Student: A phenylalanine, one of an adjacent pair on an acidic loop, marks this site on a PorT family protein from Phaeocystidibacter.

The target is: MKKISALVALLAISTLGYSQMLTYGPAFGVGASNVRLGNETSDAGISYQLGGFARAKILFLYVQPEVVFQSLRTGSDLNTIHNRIDVPLNLGWKFLMFDINTGPVFHFPIYAEVGDIDVLDTYNSTATSWQAGVGVELGPIHVGVRYQGGMTNILDTDFFESRWRQTYVHLEYQF

The starting minibinder, 73 residues long, is: SEEEYRKKSKELFEELGVDDVFLKFKFHVIAAKAMKDGDYSDDYITDLALRAGVDPEGDDIPNAVKFVKEINQ

Computed backbone of the complex, before any changes:
């Protein structure tokens, strides 16, 4: 009896705390992306993101996992497309309506091409990047700008880095 | 092995005179695709190079064919 009552009370307290501090919803983004090859960069193409987030708020901090579909493109000099599922794990610092945020991003490729060639089977199966951004919270809406830079090469070569880079506007609606 | 590939590709790029990093990237992509498909014919490698946007003028396509064939030996 007492052990069960204590467990129920602990679960109730935990649930109440989390539901008061947890928000979630859809996330969207649009931006520009390119590939860095050693000291050179490709022309930029349009990138976009669509997915969802969850945010746990603790005073002036938040932790925000996301799951988003990401499509990255370069300009015509490389003519590449990369579609993937991204799992960002963001940490944010809030002050008033503003925040700064940063964290790793884990990539799970779905489709890739170079020119007209499907190259998904030639790319690294798991890749990571790091992102950082600033944002503003306006009621249920959070809008910001993020920079994301790859931390792993597209192909594993001795001669140069081959990494995706992007800057994008990020929009969230929180329930 | 991955170490052997890296050493051999560096030697081949020096031999062929390929300095452009965009071209090197395309050669690696073409080689990986040819290996995956199991087709090293000159016609197939030439087609891949054209589809990857390799310049058809000059030596770049012949160099891609040589690179792909020798890197897989």
């Amino acid at each position: 009896m007492k052990k069960i009552s204590a467990l129920v009370a602990l679960l109730a307290i935990s649930t109440l705390g989390y539901s008061q501090m947890l928000t979630y919803g859809p996330a969207f983004g649009v931006g520009a992306s390119n590939v860095r090859l050693g000291n050179e960069t490709s022309d930029a193409g349009i990138s976009y993101q669509l997915g969802g987030f969850a945010r746990a708020k603790i005073l002036f901090l938040y932790v925000q996992p996301e799951v988003v579909f990401q499509s990255l493109r370069t300009g015509s000099d490389l003519n590449t497309i990369h579609n993937r599922i991204d799992v960002p794990l963001n940490l944010g610092w809030k002050f008033l309506m503003f925040d700064i945020n940063t964290g790793p991003v884990f990539h799970f490729p779905i489709y890739a091409e170079v020119g007209d060639i499907d190259v998904l089977d030639t790319y690294n199966s798991t890749a990571t990047s790091w992102q950082a951004g600033v944002g503003v919270e306006l009621g249920p809406i959070h809008v910001g700008v993020r920079y994301q830079g790859g931390m792993t090469n597209i192909l594993d070569t001795d001669f140069f880095e081959s990494r995706w880079r992007q800057t994008y506007v990020h929009l969230e609606y929180q329930f | 092995s991955e170490e052997e590939y890296r050493k051999k590709s560096k030697e081949l790029f020096e031999e062929l005179g390929v300095d452009d990093v965009f071209l090197k990237f395309k050669f690696h992509v073409i080689a990986a695709k040819a290996m995956k498909d199991g087709d090293y014919s000159d016609d197939y490698i030439t087609d891949l190079a054209l589809r990857a946007g390799v310049d058809p003028e000059g030596d770049d396509i012949p160099n891609a064919v040589k690179f792909v064939k020798e890197i897989n030996q």

How do they meet?

Tutor: Every structure and change in binding here is computed, with nothing measured at the bench. That phenylalanine, the target's Phe160, meets Phe25 and His28 on the binder's second helix, which also lies against the target's Leu37, Leu78 and Val114. The third helix meets the target's loop at Asp116 and Ile117. We'll compare each mutant with the best design so far, the template.

Student: How's binding affected by Y5E?

Tutor: Positively, by prediction, so Y5E enters the template. In the first helix, Tyr5 has no lasting contact, while Glu5 just grazes the target's Phe159. The binder's Glu2 and Arg6 now reach the target's Asp158, so the benefit may come from how the helix settles.

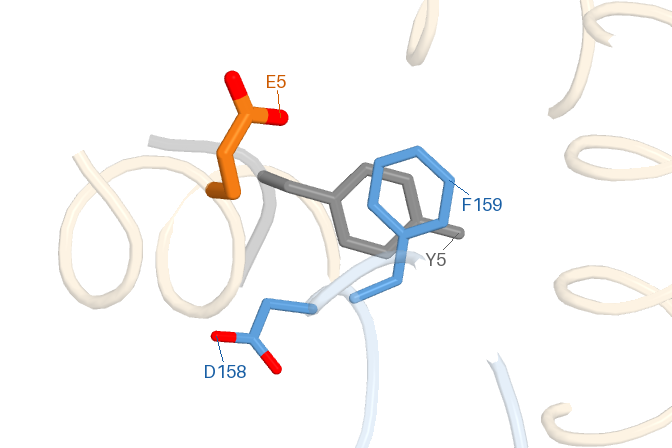
Y5E near the target's Asp158 and Phe159 (blue), with the old side chain gray, the new one orange and the old binder laid onto the new pose. These views use one predicted model apiece and draw its polar contacts as dashes; the text follows the consensus of the predictions, so the two can differ.

Student: Up, down, or flat: binding after E2K, K36H and A52Y?

Tutor: Far down, as modelled, with no reliable placement of the binder. In the template, Glu2 touches the target's Asp158, Lys36 forms a salt bridge with its Asp156, and Ala52 sits by its Gly115. This mutant alone can't tell us which mutation is responsible.

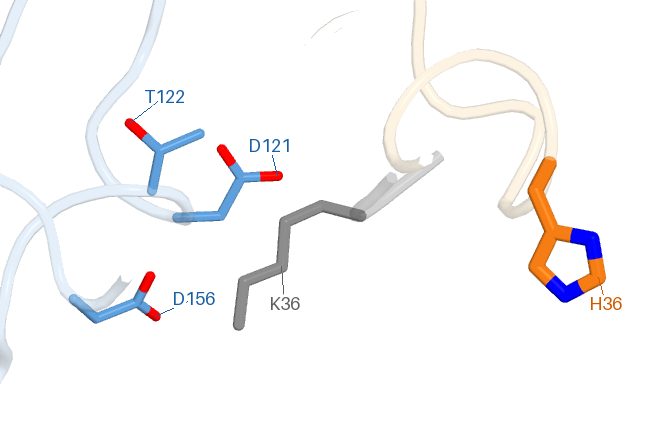
K36H laid onto the template's pose, beside the target's Asp121, Thr122 and Asp156.

Student: Tell me plainly whether R6Y helps or harms binding.

Tutor: It's predicted to harm. Arg6 makes a salt bridge and a hydrogen bond with the target's Asp158. Tyr6 instead bonds to the target's backbone at Leu37 and Gly38, and the binder's Glu2 and Phe22 lose contacts. That rearrangement may be the cost.

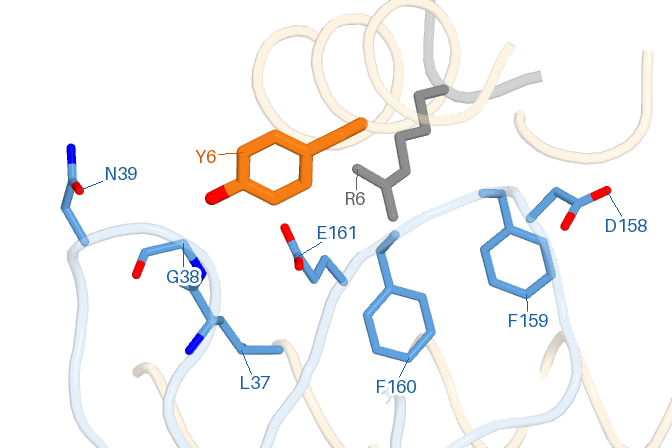
R6Y with the target's Leu37, Gly38, Asp158 and Phe160.

Student: How does R6L affect binding?

Tutor: Hardly at all, in the prediction, so Arg6 stays. Leu6 gives up the target's Asp158 but still rests against its Phe159, suggesting the salt bridge is dispensable.

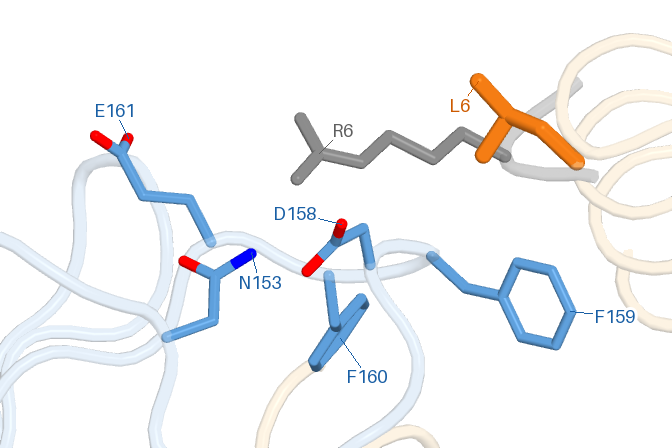
R6L beside the target's Asp158, Phe159 and Phe160.

Student: Up, down, or flat after E2Q, F22L and I71T?

Tutor: Computed binding is flat, and none is kept. Gln2 touches the target's Asp158 without glutamate's like charge. Leu22 trades the phenylalanine's partners, including the target's Leu37 and Leu78, for its Thr74. In the fourth helix, Thr71 loses the target's Phe159. Gains and losses may cancel.

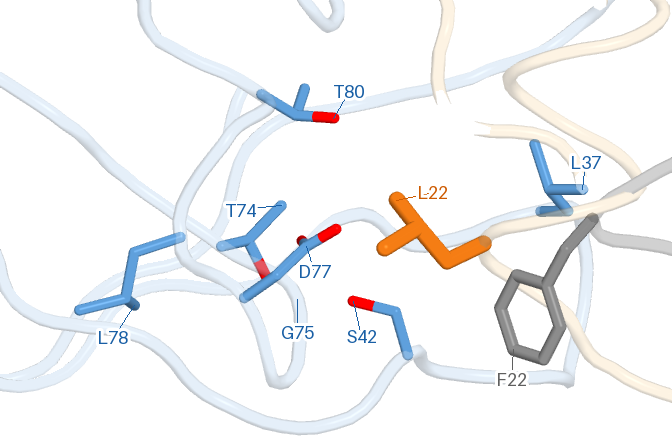
F22L among the target's Leu37, Thr74 and Leu78.

Student: Does R51T help or harm?

Tutor: It harms predicted binding. In the third helix, Thr51 keeps the backbone-to-backbone hydrogen bond with the target's Asp116 but loses arginine's additional bond to that backbone. The binder's Lys33 also leaves the target's Ile117. A long, positive side chain may suit this acidic loop better.

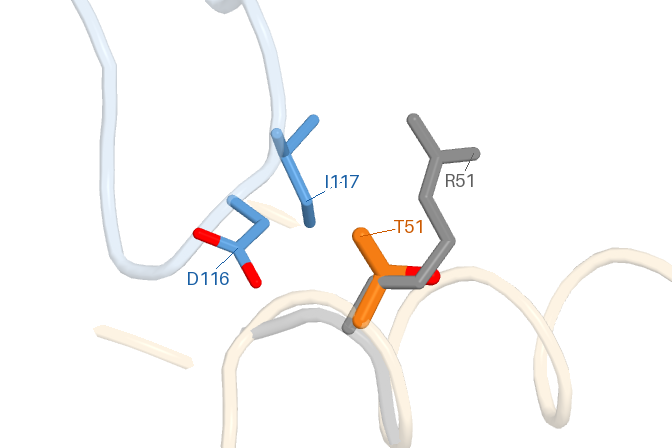
R51T against the target's Asp116 and Ile117.

Student: How's binding affected by K26N, H28M and N72I?

Tutor: It isn't, really, as modelled, so the template stands. Asn26 settles closer to the target's Leu78 than lysine does. Met28 keeps the target's Phe160 while exchanging its Phe159 for Leu37. Binder position 72 makes no steady contact either way.

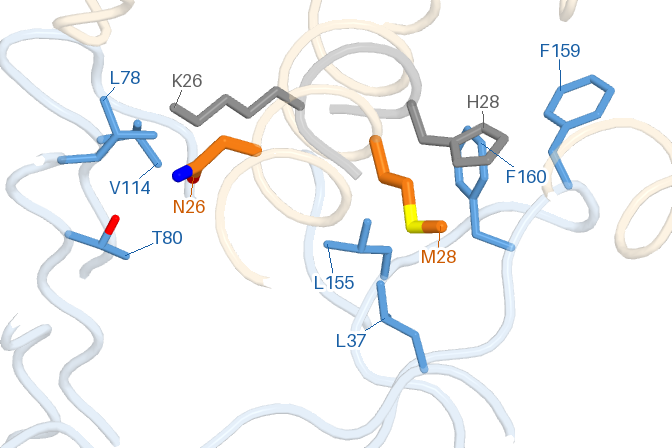
H28M and K26N with the target's Leu37, Leu78, Phe159 and Phe160.

Student: Up, down, or flat: binding after F22S, R51K and V54I?

Tutor: Flat, by prediction, and none carries forward. Little Ser22 touches the target's Asp77 and Leu78, so the ring seems optional. Ile54, in a binder loop, stays clear of the target, as valine does. Lys51 keeps only the backbone-to-backbone bond with the target's Asp116, just like threonine, hinting that length or charge matters more than arginine's extra bond.

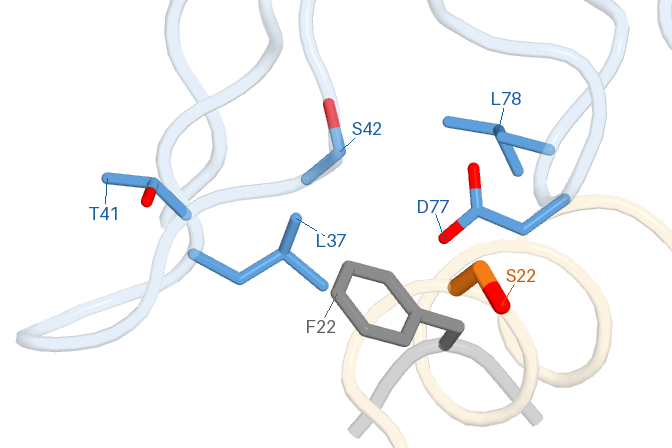
F22S near the target's Leu37, Asp77 and Leu78.

Student: Tell me plainly whether A52V helps or harms.

Tutor: Harms, the prediction says. Ala52, in the third helix, only brushes the target's Val114, Gly115 and Ile117. Valine presses on Val114 and Ile117, but the binder's Val29 loses the target's Val119, and Arg51 loses its extra bond. The branched side chain probably nudges the surfaces apart.

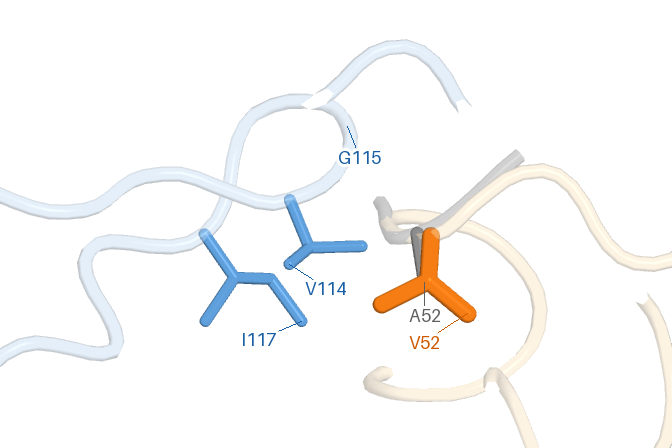
A52V facing the target's Val114, Gly115 and Ile117.

Student: How's binding affected by H28M, R51T and I71Y?

Tutor: Negatively, as computed. Met28 and Tyr71 preserve contact with the target's Phe159, while Thr51 again loses the extra bond to its Asp116, and the binder's Arg6 loses its bonds to the target's Asp158. R51T is the likeliest cause, since it does harm alone.

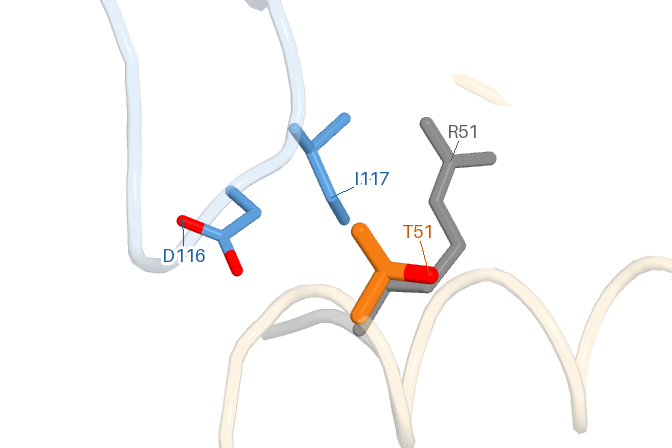
R51T beside the target's Asp116 and Ile117.

Student: Up, down, or flat with A52Y alone?

Tutor: Predicted binding falls steeply, and no trustworthy pose emerges. A tyrosine ring presumably can't fit where alanine skims the target's Val114, Gly115 and Ile117. That would be enough to explain the earlier triple mutant containing A52Y.

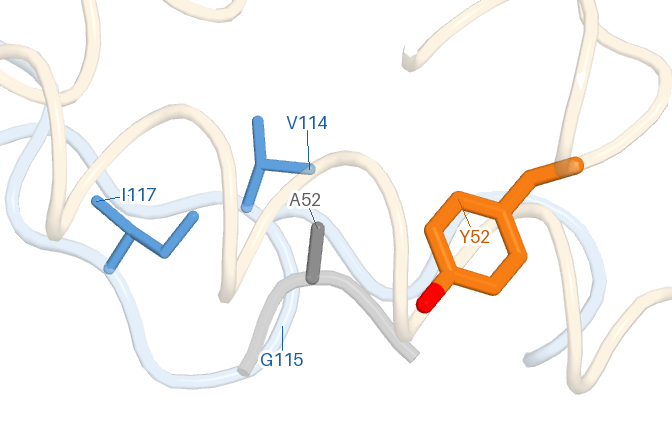
A52Y laid onto the template's pose, by the target's Val114, Gly115 and Ile117.

Student: Do F22Y, K33Q and A52H help or harm?

Tutor: They harm modelled binding greatly, leaving no dependable pose to inspect. Gln33 lacks the charge for Lys33's salt bridge with the target's Asp121, and Tyr22 adds a hydroxyl near its Leu37 and Leu78. I suspect the ring at binder position 52, though histidine isn't tested alone.

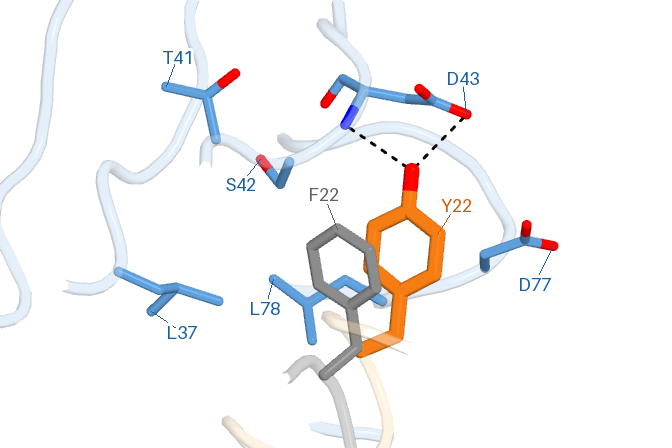
F22Y among the target's Leu37, Thr41, Ser42 and Leu78.

Student: How's binding affected by H28L?

Tutor: Positively, in the prediction, and H28L joins the template. His28 touches the target's Phe159 and Phe160, while Leu28 keeps just Phe160. The binder's Lys10 and Phe13 take up Phe159, its Phe25 reaches the target's Ile154, and its Glu2 leaves the target's like-charged Asp158. Compact, nonpolar leucine may fit this greasy patch better. Methionine brings no gain in its two combinations, so shape may matter too.

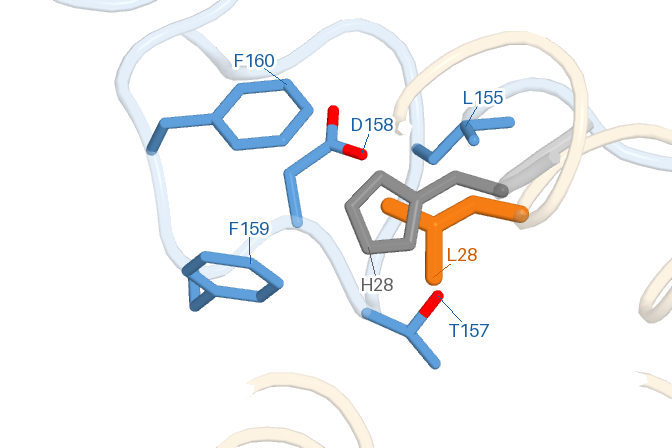
H28L beside the target's Leu155, Phe159 and Phe160.

Student: Up, down, or flat: binding after A52S?

Tutor: Flat, as modelled, so alanine stays. Ser52 rests more fully on the target's Ile117, which the binder's Lys33 lets go. Serine is apparently small enough for the space.

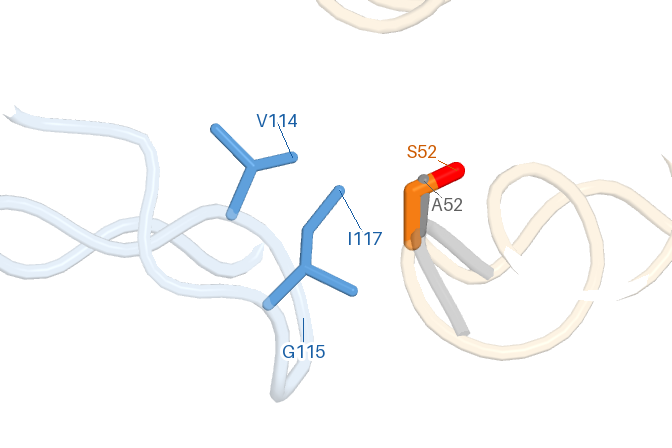
A52S with the target's Val114, Gly115 and Ile117.

Student: Tell me plainly whether R6Y, F22S and F27Q help or harm.

Tutor: They help predicted binding, and all three are kept. Where Arg6 bonds to the target's backbone at Asp156 and Asp158, Tyr6 bonds to its Asn153 and lies along the loop from Asp158 to Glu161. The binder's Ser9 gains a hydrogen bond to the backbone of the target's Phe159. Ser22 again touches the target's Asp77 and Leu78, and binder position 27 has no steady contact before or after. Tyrosine sits differently than in the R6Y single mutant, so its value probably depends on its neighbours, but no one mutation can take the credit.

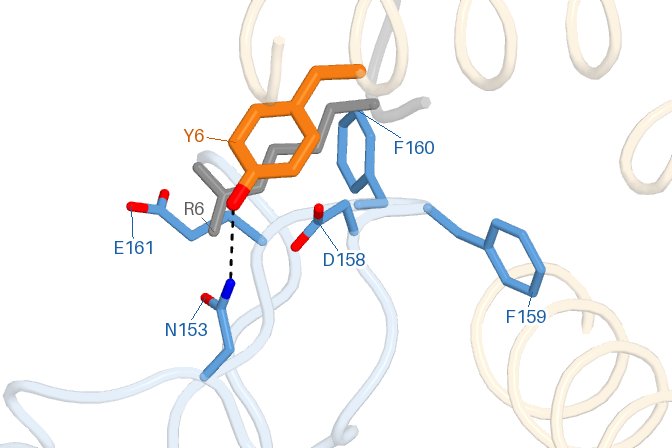
R6Y with the target's Asn153 and Asp158 to Glu161, the old binder laid onto the new pose.

Student: Which design comes out best?

Tutor: This one, carrying Y5E, R6Y, F22S, F27Q and H28L. Its predicted binding is far better than the start's, and its interface is modelled with confidence.

Its sequence is: SEEEEYKKSKELFEELGVDDVSLKFKQLVIAAKAMKDGDYSDDYITDLALRAGVDPEGDDIPNAVKFVKEINQ

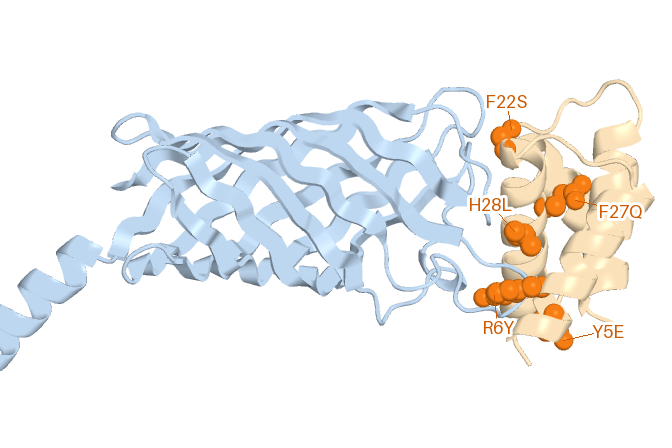
The whole final complex, with the target pale blue, the binder pale orange and the side chains that differ from the start as orange spheres.

Student: So what does this target want from a binder?

Tutor: The predictions favor a nonpolar face on the second helix, with Val21, Phe25, Leu28 and Val29 covering the target's Leu37, Leu78, Val114, Leu155 and paired phenylalanines. Beside that face, the binder's Lys24, Lys33 and Lys36 pair with the target's Glu40, Asp121 and Asp156, respectively. Of these binder positions, only 28 is tested alone, and it favors leucine over histidine.

They also favor a first helix lying along the target's Asp158 loop, with glutamate at binder position 5, and tyrosine at 6 only in its final company. Binder position 22 can be small, 51 seems to want a long, positive side chain, and 52 suits alanine or serine. The things to avoid are threonine at 51 and bulk at 52, above all a ring.